# Design review: a minibinder for the Thermotogaceae bacterio-opsin activator

The target is the bacterio-opsin activator from Thermotogaceae, or possibly one domain of it.

Target sequence: MILEPRPSNTGKQIEQLATKVLLRSIELLGGLSKLAQHRNLTWLASLARACIAVVLKEEYMKTEKEIAEYLGVSTASVRNMLRANVDVVKEKLADLDKLSEEEKGELKTHTAGAVAKLAYRLVKQEQNTDTLIEGLSAGEAGWSV

Starting binder sequence: SSEKDRKEAHRQLTAVIALIAEAMKNGDPEAKERGRRMLREVAEEYPDDPDVREVARILEEMLDSIRAN

The predicted pose of the binder on its target:
């Protein structure tokens, strides 16, 4: 993974959000036990790359070429991550054993991408809800407009 | 055997992920330090496995991104 070697707020923010997206993606894939049982070790690198790609695209408006340079992968791989059909893959999440068998224990790029996109949306929804709740609490004291 | 080694490395690396989740949830500096220690041990035990190296590097960066104070 190619992130800035020196500490920066942007680099830490990217990694923190990507980590939240990764943890949620693991939940969507059935949890650590299922992944360890049914997938090859490489699933984590595949999923982490997809999570970072989604964050770079959605939060920082990076192009597919810029993301590929960041990750050290081909532009075609990034395209497969980012253009993955979330709805098709979401339906496949209903039968994780079948999905892992179809992928021969590998986490395919388009599957990692779709899962990361779905996880990103869920993480952002949680952040928006928490912000609204905190705003209402603080706003009740100052909401008297 | 190679397959047994990869299964053990996989188990250790997923345990680090659990420590990352714990550190993110409660800010536990002990979970973060245990995760780093486990990553060093895995890297020393499997120095020539490129998949282990890549996964360990990714997990170390994630641990480093977590506020530990």
């Amino acid at each position: 993974m190619i992130l800035e070697p020196r500490p920066s707020n942007t680099g830490k923010q990217i990694e923190q959000l990507a980590t939240k997206v990764l943890l949620r993606s693991i939940e969507l894939l059935g949890g650590l036990s299922k992944l360890a049982q049914h997938r090859n070790l490489t699933w984590l690198a595949s999923l982490a790359r997809a999570c970072i790609a989604v964050v770079l695209k959605e939060e920082y408006m990076k192009t597919e070429k810029e993301i590929a340079e960041y990750l050290g992968v081909s532009t075609a791989s990034v395209r497969n991550m980012l253009r993955a059909n979330v709805d098709v893959v979401k339906e496949k999440l209903a039968d994780l054993d079948k999905l892992s068998e179809e992928e021969k224990g590998e986490l395919k790029t388009h599957t990692a991408g779709a899962v990361a996109k779905l996880a990103y949306r869920l993480v952002k929804q949680e952040q928006n809800t928490d912000t609204l709740i905190e705003g209402l609490s603080a706003g009740e004291a100052g909401w008297s407009v | 055997s190679s397959e047994k080694d990869r299964k053990e490395a996989h188990r250790q690396l997923t345990a680090v992920i659990a420590l990352i989740a714990e550190a993110m949830k409660n800010g536990d500096p002990e979970a973060k330090e245990r995760g780093r220690r486990m990553l060093r041990e895995v890297a020393e035990e499997y120095p020539d496995d490129p998949d282990v190296r890549e996964v360990a590097r990714i997990l170390e960066e994630m641990l480093d991104s977590i506020r530990a104070n």

All structures and outcomes here are computed predictions, and none has been measured in an experiment.

## I58F + L59R

The starting binder serves as the parent, the best design so far. In its helix 3, I58 rests against target A45 and A48, and L59 against target L44. With both replacements, computed binding goes down sharply.

The model cannot place this binder reliably. Arginine probably brings a charge into a nonpolar patch, and phenylalanine may crowd the alanines, but their effects cannot be separated.

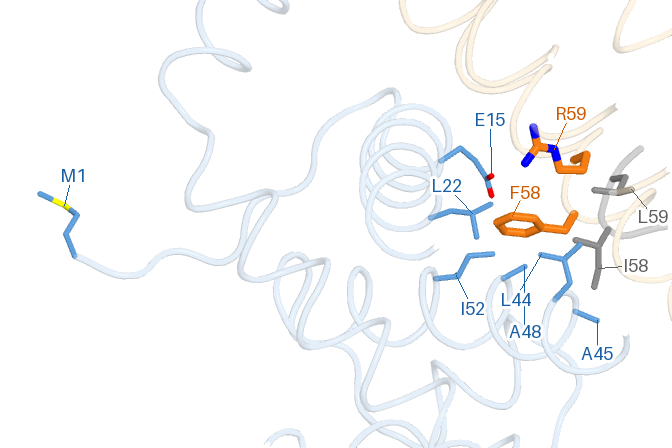
Binder I58F + L59R near target L44, A45 and A48, with old side chains in gray, new ones in orange and target residues in blue. Throughout, dashed lines are the polar contacts of just the one model drawn; the text follows the consensus of the predictions, so the two can differ.

## A18I + V52R

Binder A18 in helix 1 only grazes target L32, as binder V52 in helix 3 does target L41. By the model, this design is far less likely to bind than the parent.

No dependable complex emerges. Light contact need not mean spare room, and either larger side chain could disturb the interface or the binder's own fold.

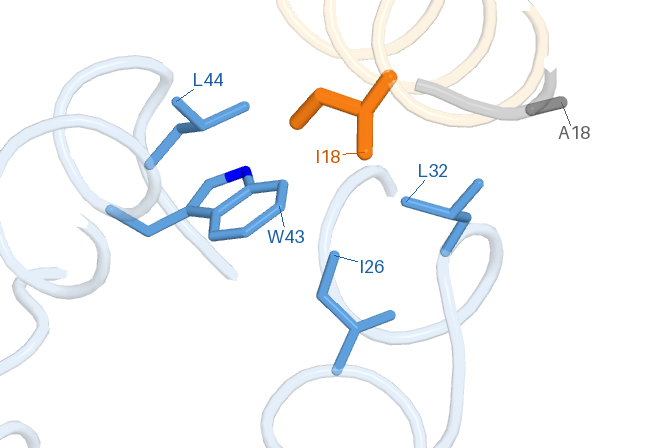
Binder A18I, laid onto the parent's pose, near target I26, L32, W43 and L44.

## H10Y + V55L

In helix 1, binder H10 contacts target A36 and L41 and hydrogen-bonds to W43. In helix 3, binder V55 meets target L41 and L44. Computed binding falls far below the parent's.

Y10 lies along the target from L35 to L44 and hydrogen-bonds to the L35 backbone, while L55 meets target L44 and A45. Binder M62 gains target A18, but binder I17, D51 and E54 lose target W43, T42 and A45, respectively. The larger residues may fit locally at the expense of packing elsewhere.

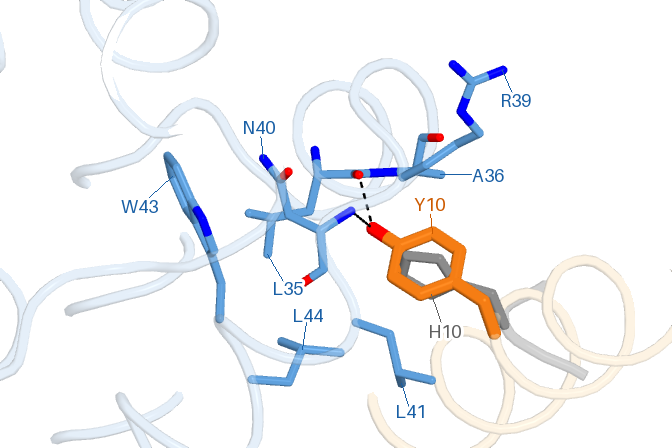
Binder H10Y among target L35, A36, R39, L41 and W43.

## A21G + I58E

Binder A21 in helix 1 sits against target L23, and binder I58 covers target A45 and A48. The model rates the design much less likely to bind.

Its placement is too uncertain to read contacts from. Glycine removes a methyl group and tends to loosen helices, while glutamate puts a charge against a nonpolar surface, so either could be responsible.

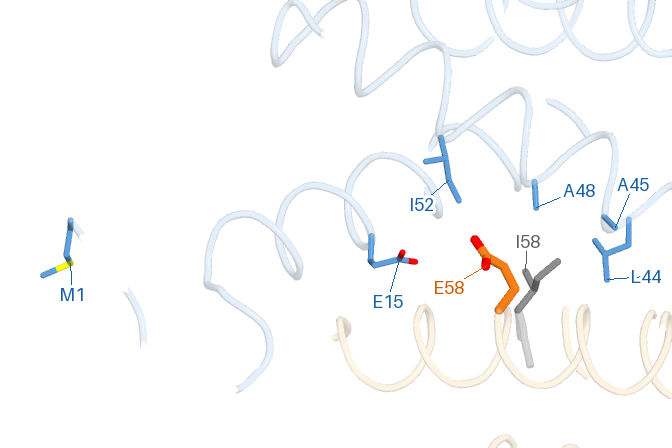
Binder I58E near target A45, A48 and I52.

## A18I + I58A

This design enlarges binder A18, at the edge of target L32, and shortens binder I58, over target A45 and A48. Computed binding drops steeply.

The model finds no convincing arrangement. Alanine may leave a gap at position 58, although A18I also appears in an earlier large loss and could contribute.

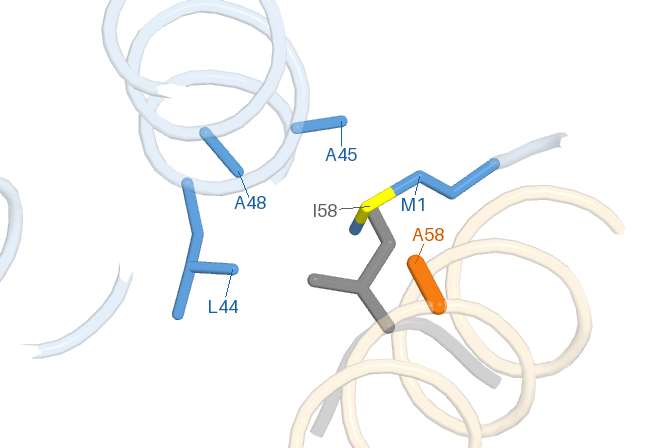
Binder I58A, overlaid on the parent's pose, beside target L44, A45 and A48.

## R6N + E61K

Binder R6 in helix 1 brushes target L41, while binder E61 in helix 3 lies close to another negative charge, target E15. Computed binding goes up, and this design becomes the parent.

N6 now sits against target L41, and K61 against target E15. Binder H10 trades target A36 and W43 for L35 and R39, with a hydrogen bond to the L35 backbone, and binder L13 draws back from target L41. Relief of charge repulsion is a plausible reason for the gain, though neither replacement is tested alone.

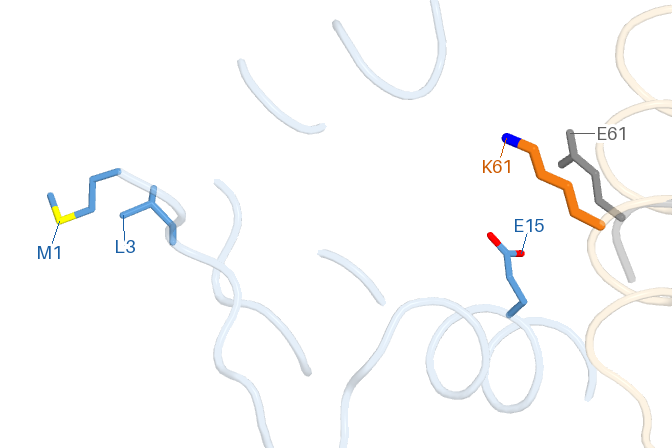
Binder E61K with target M1, L3 and E15.

## I17V + S65N

Binder I17 in helix 1 nestles among target I26, L32 and L44. Binder S65 in helix 3 contacts target E15 and Q16, with a backbone hydrogen bond to Q16. The design is less likely to bind than its parent, by the model.

V17 no longer reaches target I26. N65 keeps the backbone bond and lies against target K12 and E15. Poorer filling of the hydrophobic patch is a likely cost, and the asparagine's share is unknown.

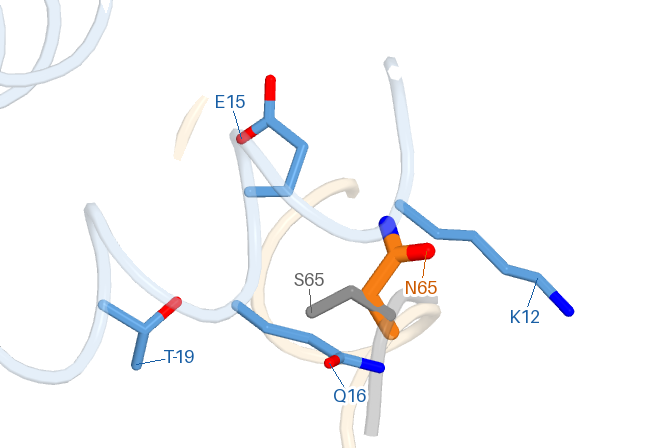
Binder S65N beside target K12, E15, Q16 and T19.

## H10Y + D51S

In the parent, binder H10 hydrogen-bonds to the target backbone at L35, N40 and L41, and also touches R39 and L44. Binder D51 in helix 3 leans on target L41. The replacements bring a large fall in computed binding.

Y10 touches target R39 and L41 but makes none of those hydrogen bonds, and S51 only skims target T42. Both designs containing H10Y fare badly, which suggests that this site suits the smaller histidine ring, with nitrogens that can donate or accept hydrogen bonds.

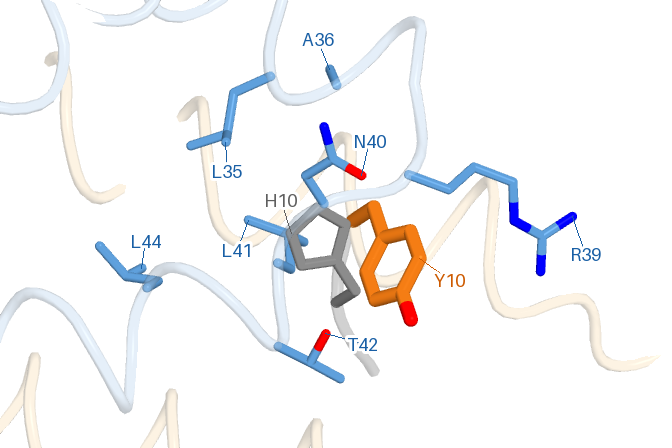
Binder H10Y near target L35, R39, N40 and L41.

## K61Y + D64W

In helix 3, binder K61 lies against target E15, and binder D64 is just within reach of target K12. By the model, binding becomes much less likely.

Y61 still meets target E15, and W64 adds no firm contact despite its size. Binder T14, E54 and I58 lose packing against target L35, R49 and I52, respectively. Giving up the positive charge near E15 may hurt, as may leaving a large aromatic group without a partner.

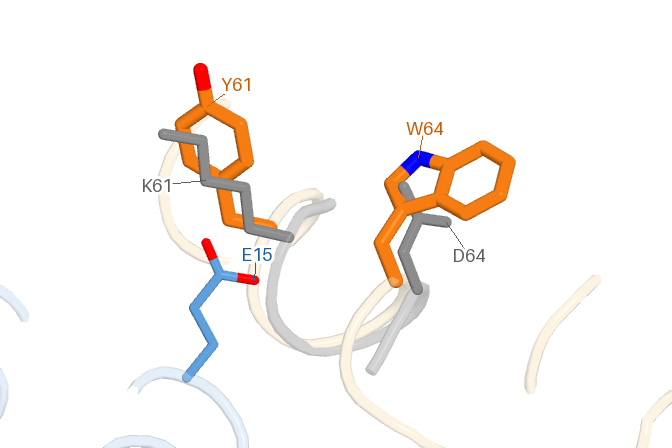
Binder K61Y + D64W with target E15.

## V55M + K61H

Binder V55 touches target L41, L44 and A45, and binder K61 adjoins target E15. Computed binding goes down relative to the parent.

M55 extends to target A48, which binder I58 loses, and H61 hardly reaches target E15. Methionine seems to compete with its neighbor for the same surface, while the shorter, mostly neutral histidine is probably a poorer partner for glutamate.

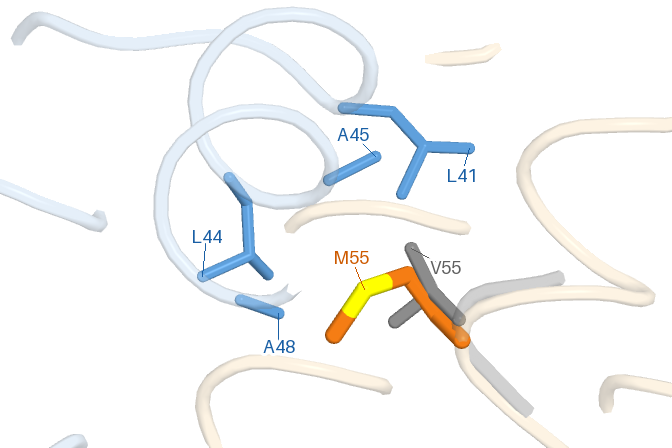
Binder V55M against target L41, L44, A45 and A48.

## I17R + A18S

Binder I17 occupies the patch formed by target I26, L32 and L44, with binder A18 at its rim. The model makes this design far less likely to bind.

There is no trustworthy pose to inspect. Burying arginine among aliphatic side chains is the likeliest problem, although serine may also weaken helix 1.

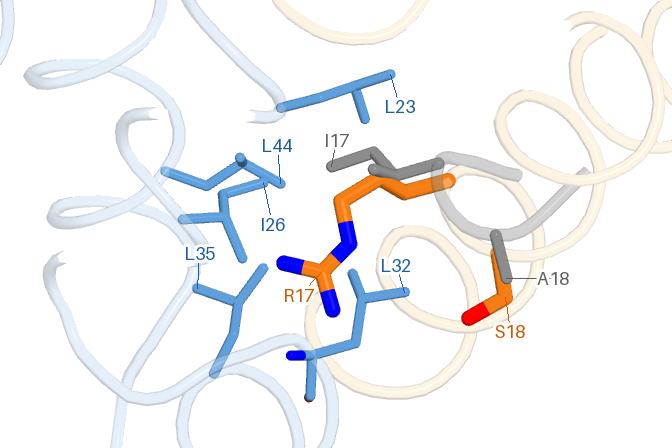
Binder I17R + A18S, superimposed on the parent's pose, near target I26, L32 and L44.

## L13Y + L59F

Both binder leucines make only marginal contact in the parent: L13 in helix 1 with target L41 and L44, and L59 with target L22. With aromatic rings in their place, computed binding declines.

Y13 settles against target L41, and F59 against target L22 and L44, while binder E54 loses its packing with target R49. The added contacts do not explain the decline, though the rings may strain the binder's helical bundle.

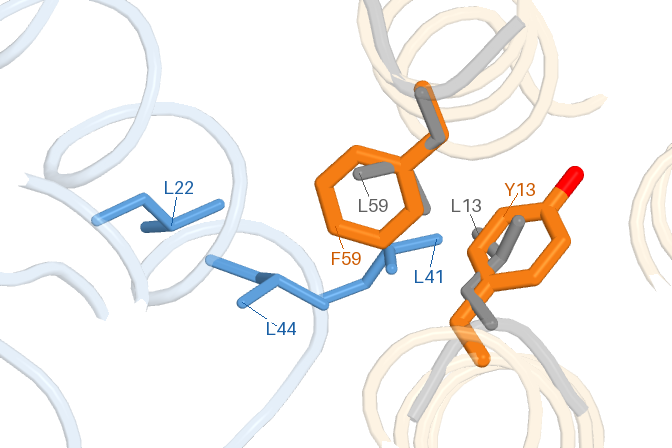
Binder L13Y + L59F with target L22, L41 and L44.

## D49N + R67D

Both positions lie in binder loops, where D49 grazes target L41 and R67 has no lasting contact with the target. By the model, the design is more likely to bind, and both replacements are carried forward in the new parent.

D67 forms a salt bridge with target K12 and a hydrogen bond with target Q16. N49 remains peripheral, and binder V55 loses target L41. The contacts point to the charge reversal near K12 as the likely benefit, but D49N could also contribute.

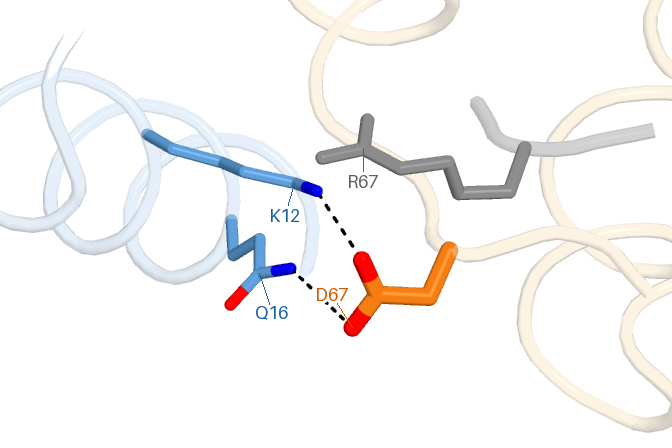
Binder R67D with target K12 and Q16.

## T14K + S65Q

Binder T14 in helix 1 rests on target L35 and A36, and binder S65 on target E15 and Q16. Computed binding goes down by a wide margin.

The binder docks differently, with K14 against target L41 and Q65 against target T19, K20 and L23. The shift suggests that the parent's arrangement cannot accommodate one or both longer side chains.

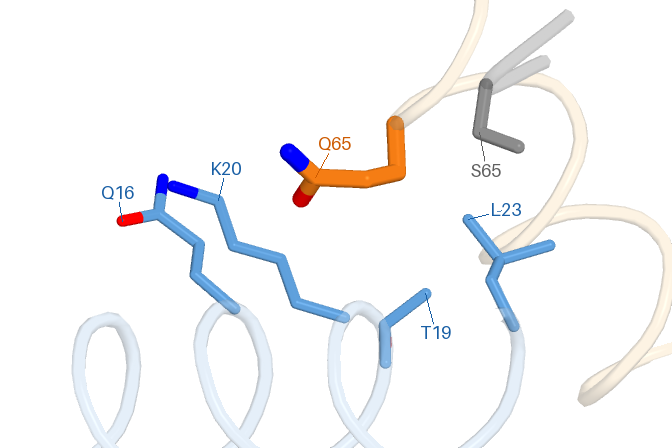
Binder S65Q, with the parent laid onto the new pose, near target Q16, T19, K20 and L23.

## I58Y + M62L

Along helix 3, binder I58 meets target A48 and I52, and binder M62 reaches target A18, T19 and L22. The resulting design is much less likely to bind, according to the model.

Y58 spreads over target A45, A48, R49 and I52, but L62 keeps only faint contact with target T19 and L22. Binder H10 leaves target L35 and R39 for A36 and W43. Branched leucine may lack methionine's reach, and the bulky tyrosine may shift the binder.

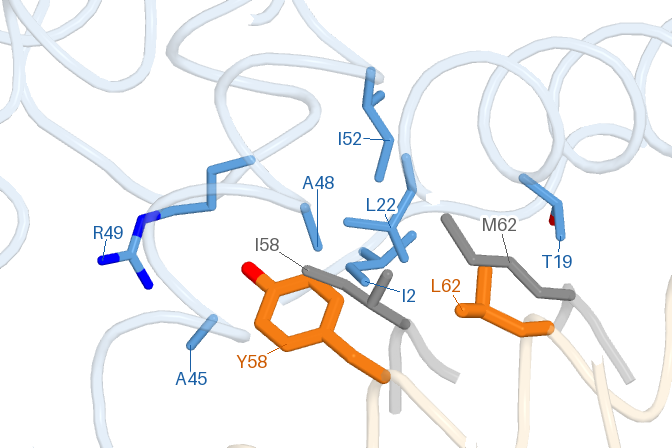
Binder I58Y + M62L near target T19, L22, A48, R49 and I52.

## E54R + L59F

Binder E54 in helix 3 forms a salt bridge with target R49, while binder L59 lightly touches target L22. Computed binding is lower than the parent's.

R54 stays beside target R49, now pairing like charges. F59 again contacts target L22 and L44, and binder D67 loses its hydrogen bond to target Q16. Repulsion is a reasonable explanation, but both designs containing L59F lose ground, so that replacement may share the cost.

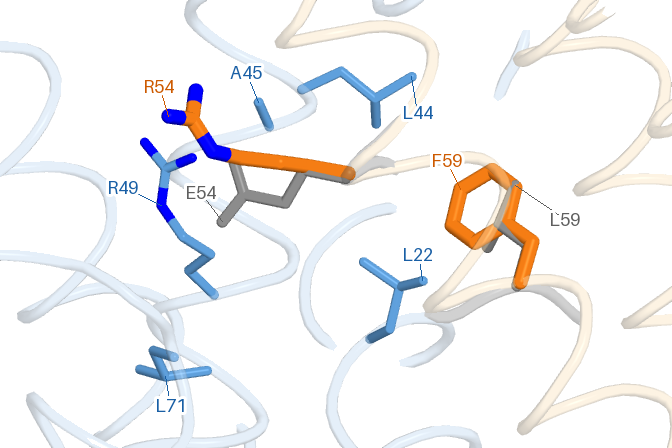
Binder E54R + L59F beside target L22, L44 and R49.

## I17R + D67Q

Binder I17 contacts target I26, L32 and L44, and binder D67 pairs with target K12 and Q16. The model finds binding far less likely.

As in the other design with I17R, it settles on no reliable complex, which strengthens the case against a charge there. Neutral glutamine also cannot preserve the salt bridge to target K12.

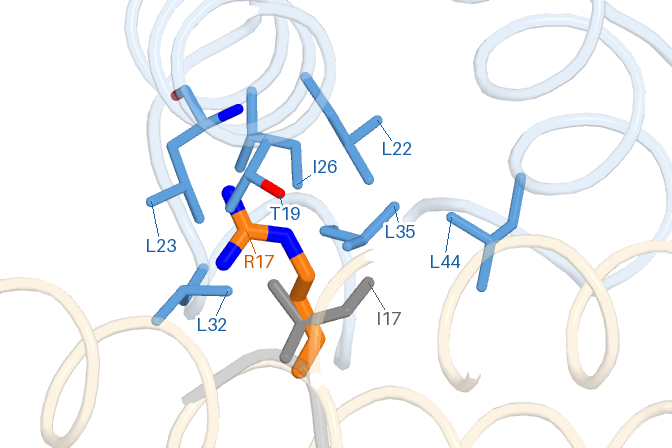
Binder I17R, laid onto the parent's pose, among target L23, I26, L32 and L44.

## R6N + D49N + E61K + R67D

The best design overall carries these four replacements and is, by the model, far more likely to bind than the starting binder. Its interface is predicted with confidence.

Final binder sequence: SSEKDNKEAHRQLTAVIALIAEAMKNGDPEAKERGRRMLREVAEEYPDNPDVREVARILEKMLDSIDAN

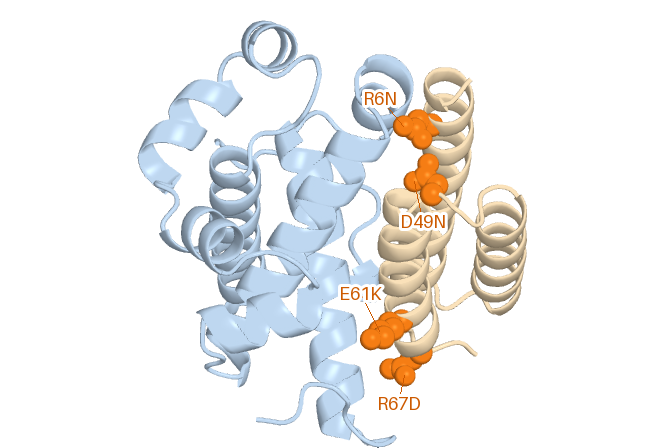
The final complex, with the target in pale blue, the binder in pale orange and the side chains of R6N, D49N, E61K and R67D as orange spheres.

The predictions favor a closely fitted nonpolar center on binder helices 1 and 3. I17 covers target I26, L32 and L44, V55 and I58 follow the target helix from L44 to I52, and flexible M62 reaches target A18, T19 and L22. Binder A21 and M24 extend this surface over target T19, K20 and L23.

Around that center, the predictions favor matched polar groups: histidine at binder position 10 for the target backbone at L35, N40 and L41, an acid at 54 for target R49, lysine at 61 for target E15, and an acid at 67 for target K12 and Q16. Both gains include a charge reversal that complements a nearby target residue. Small side chains appear to suit binder positions 14 and 65.

Because replacements come in pairs, each preference remains an inference. Taken together, the predictions argue against charges at binder positions 17, 58 and 59, tyrosine at 10, shorter side chains at 17, 58 and 62, and extra bulk at 18, 55, 58 and 59, even where it adds contacts.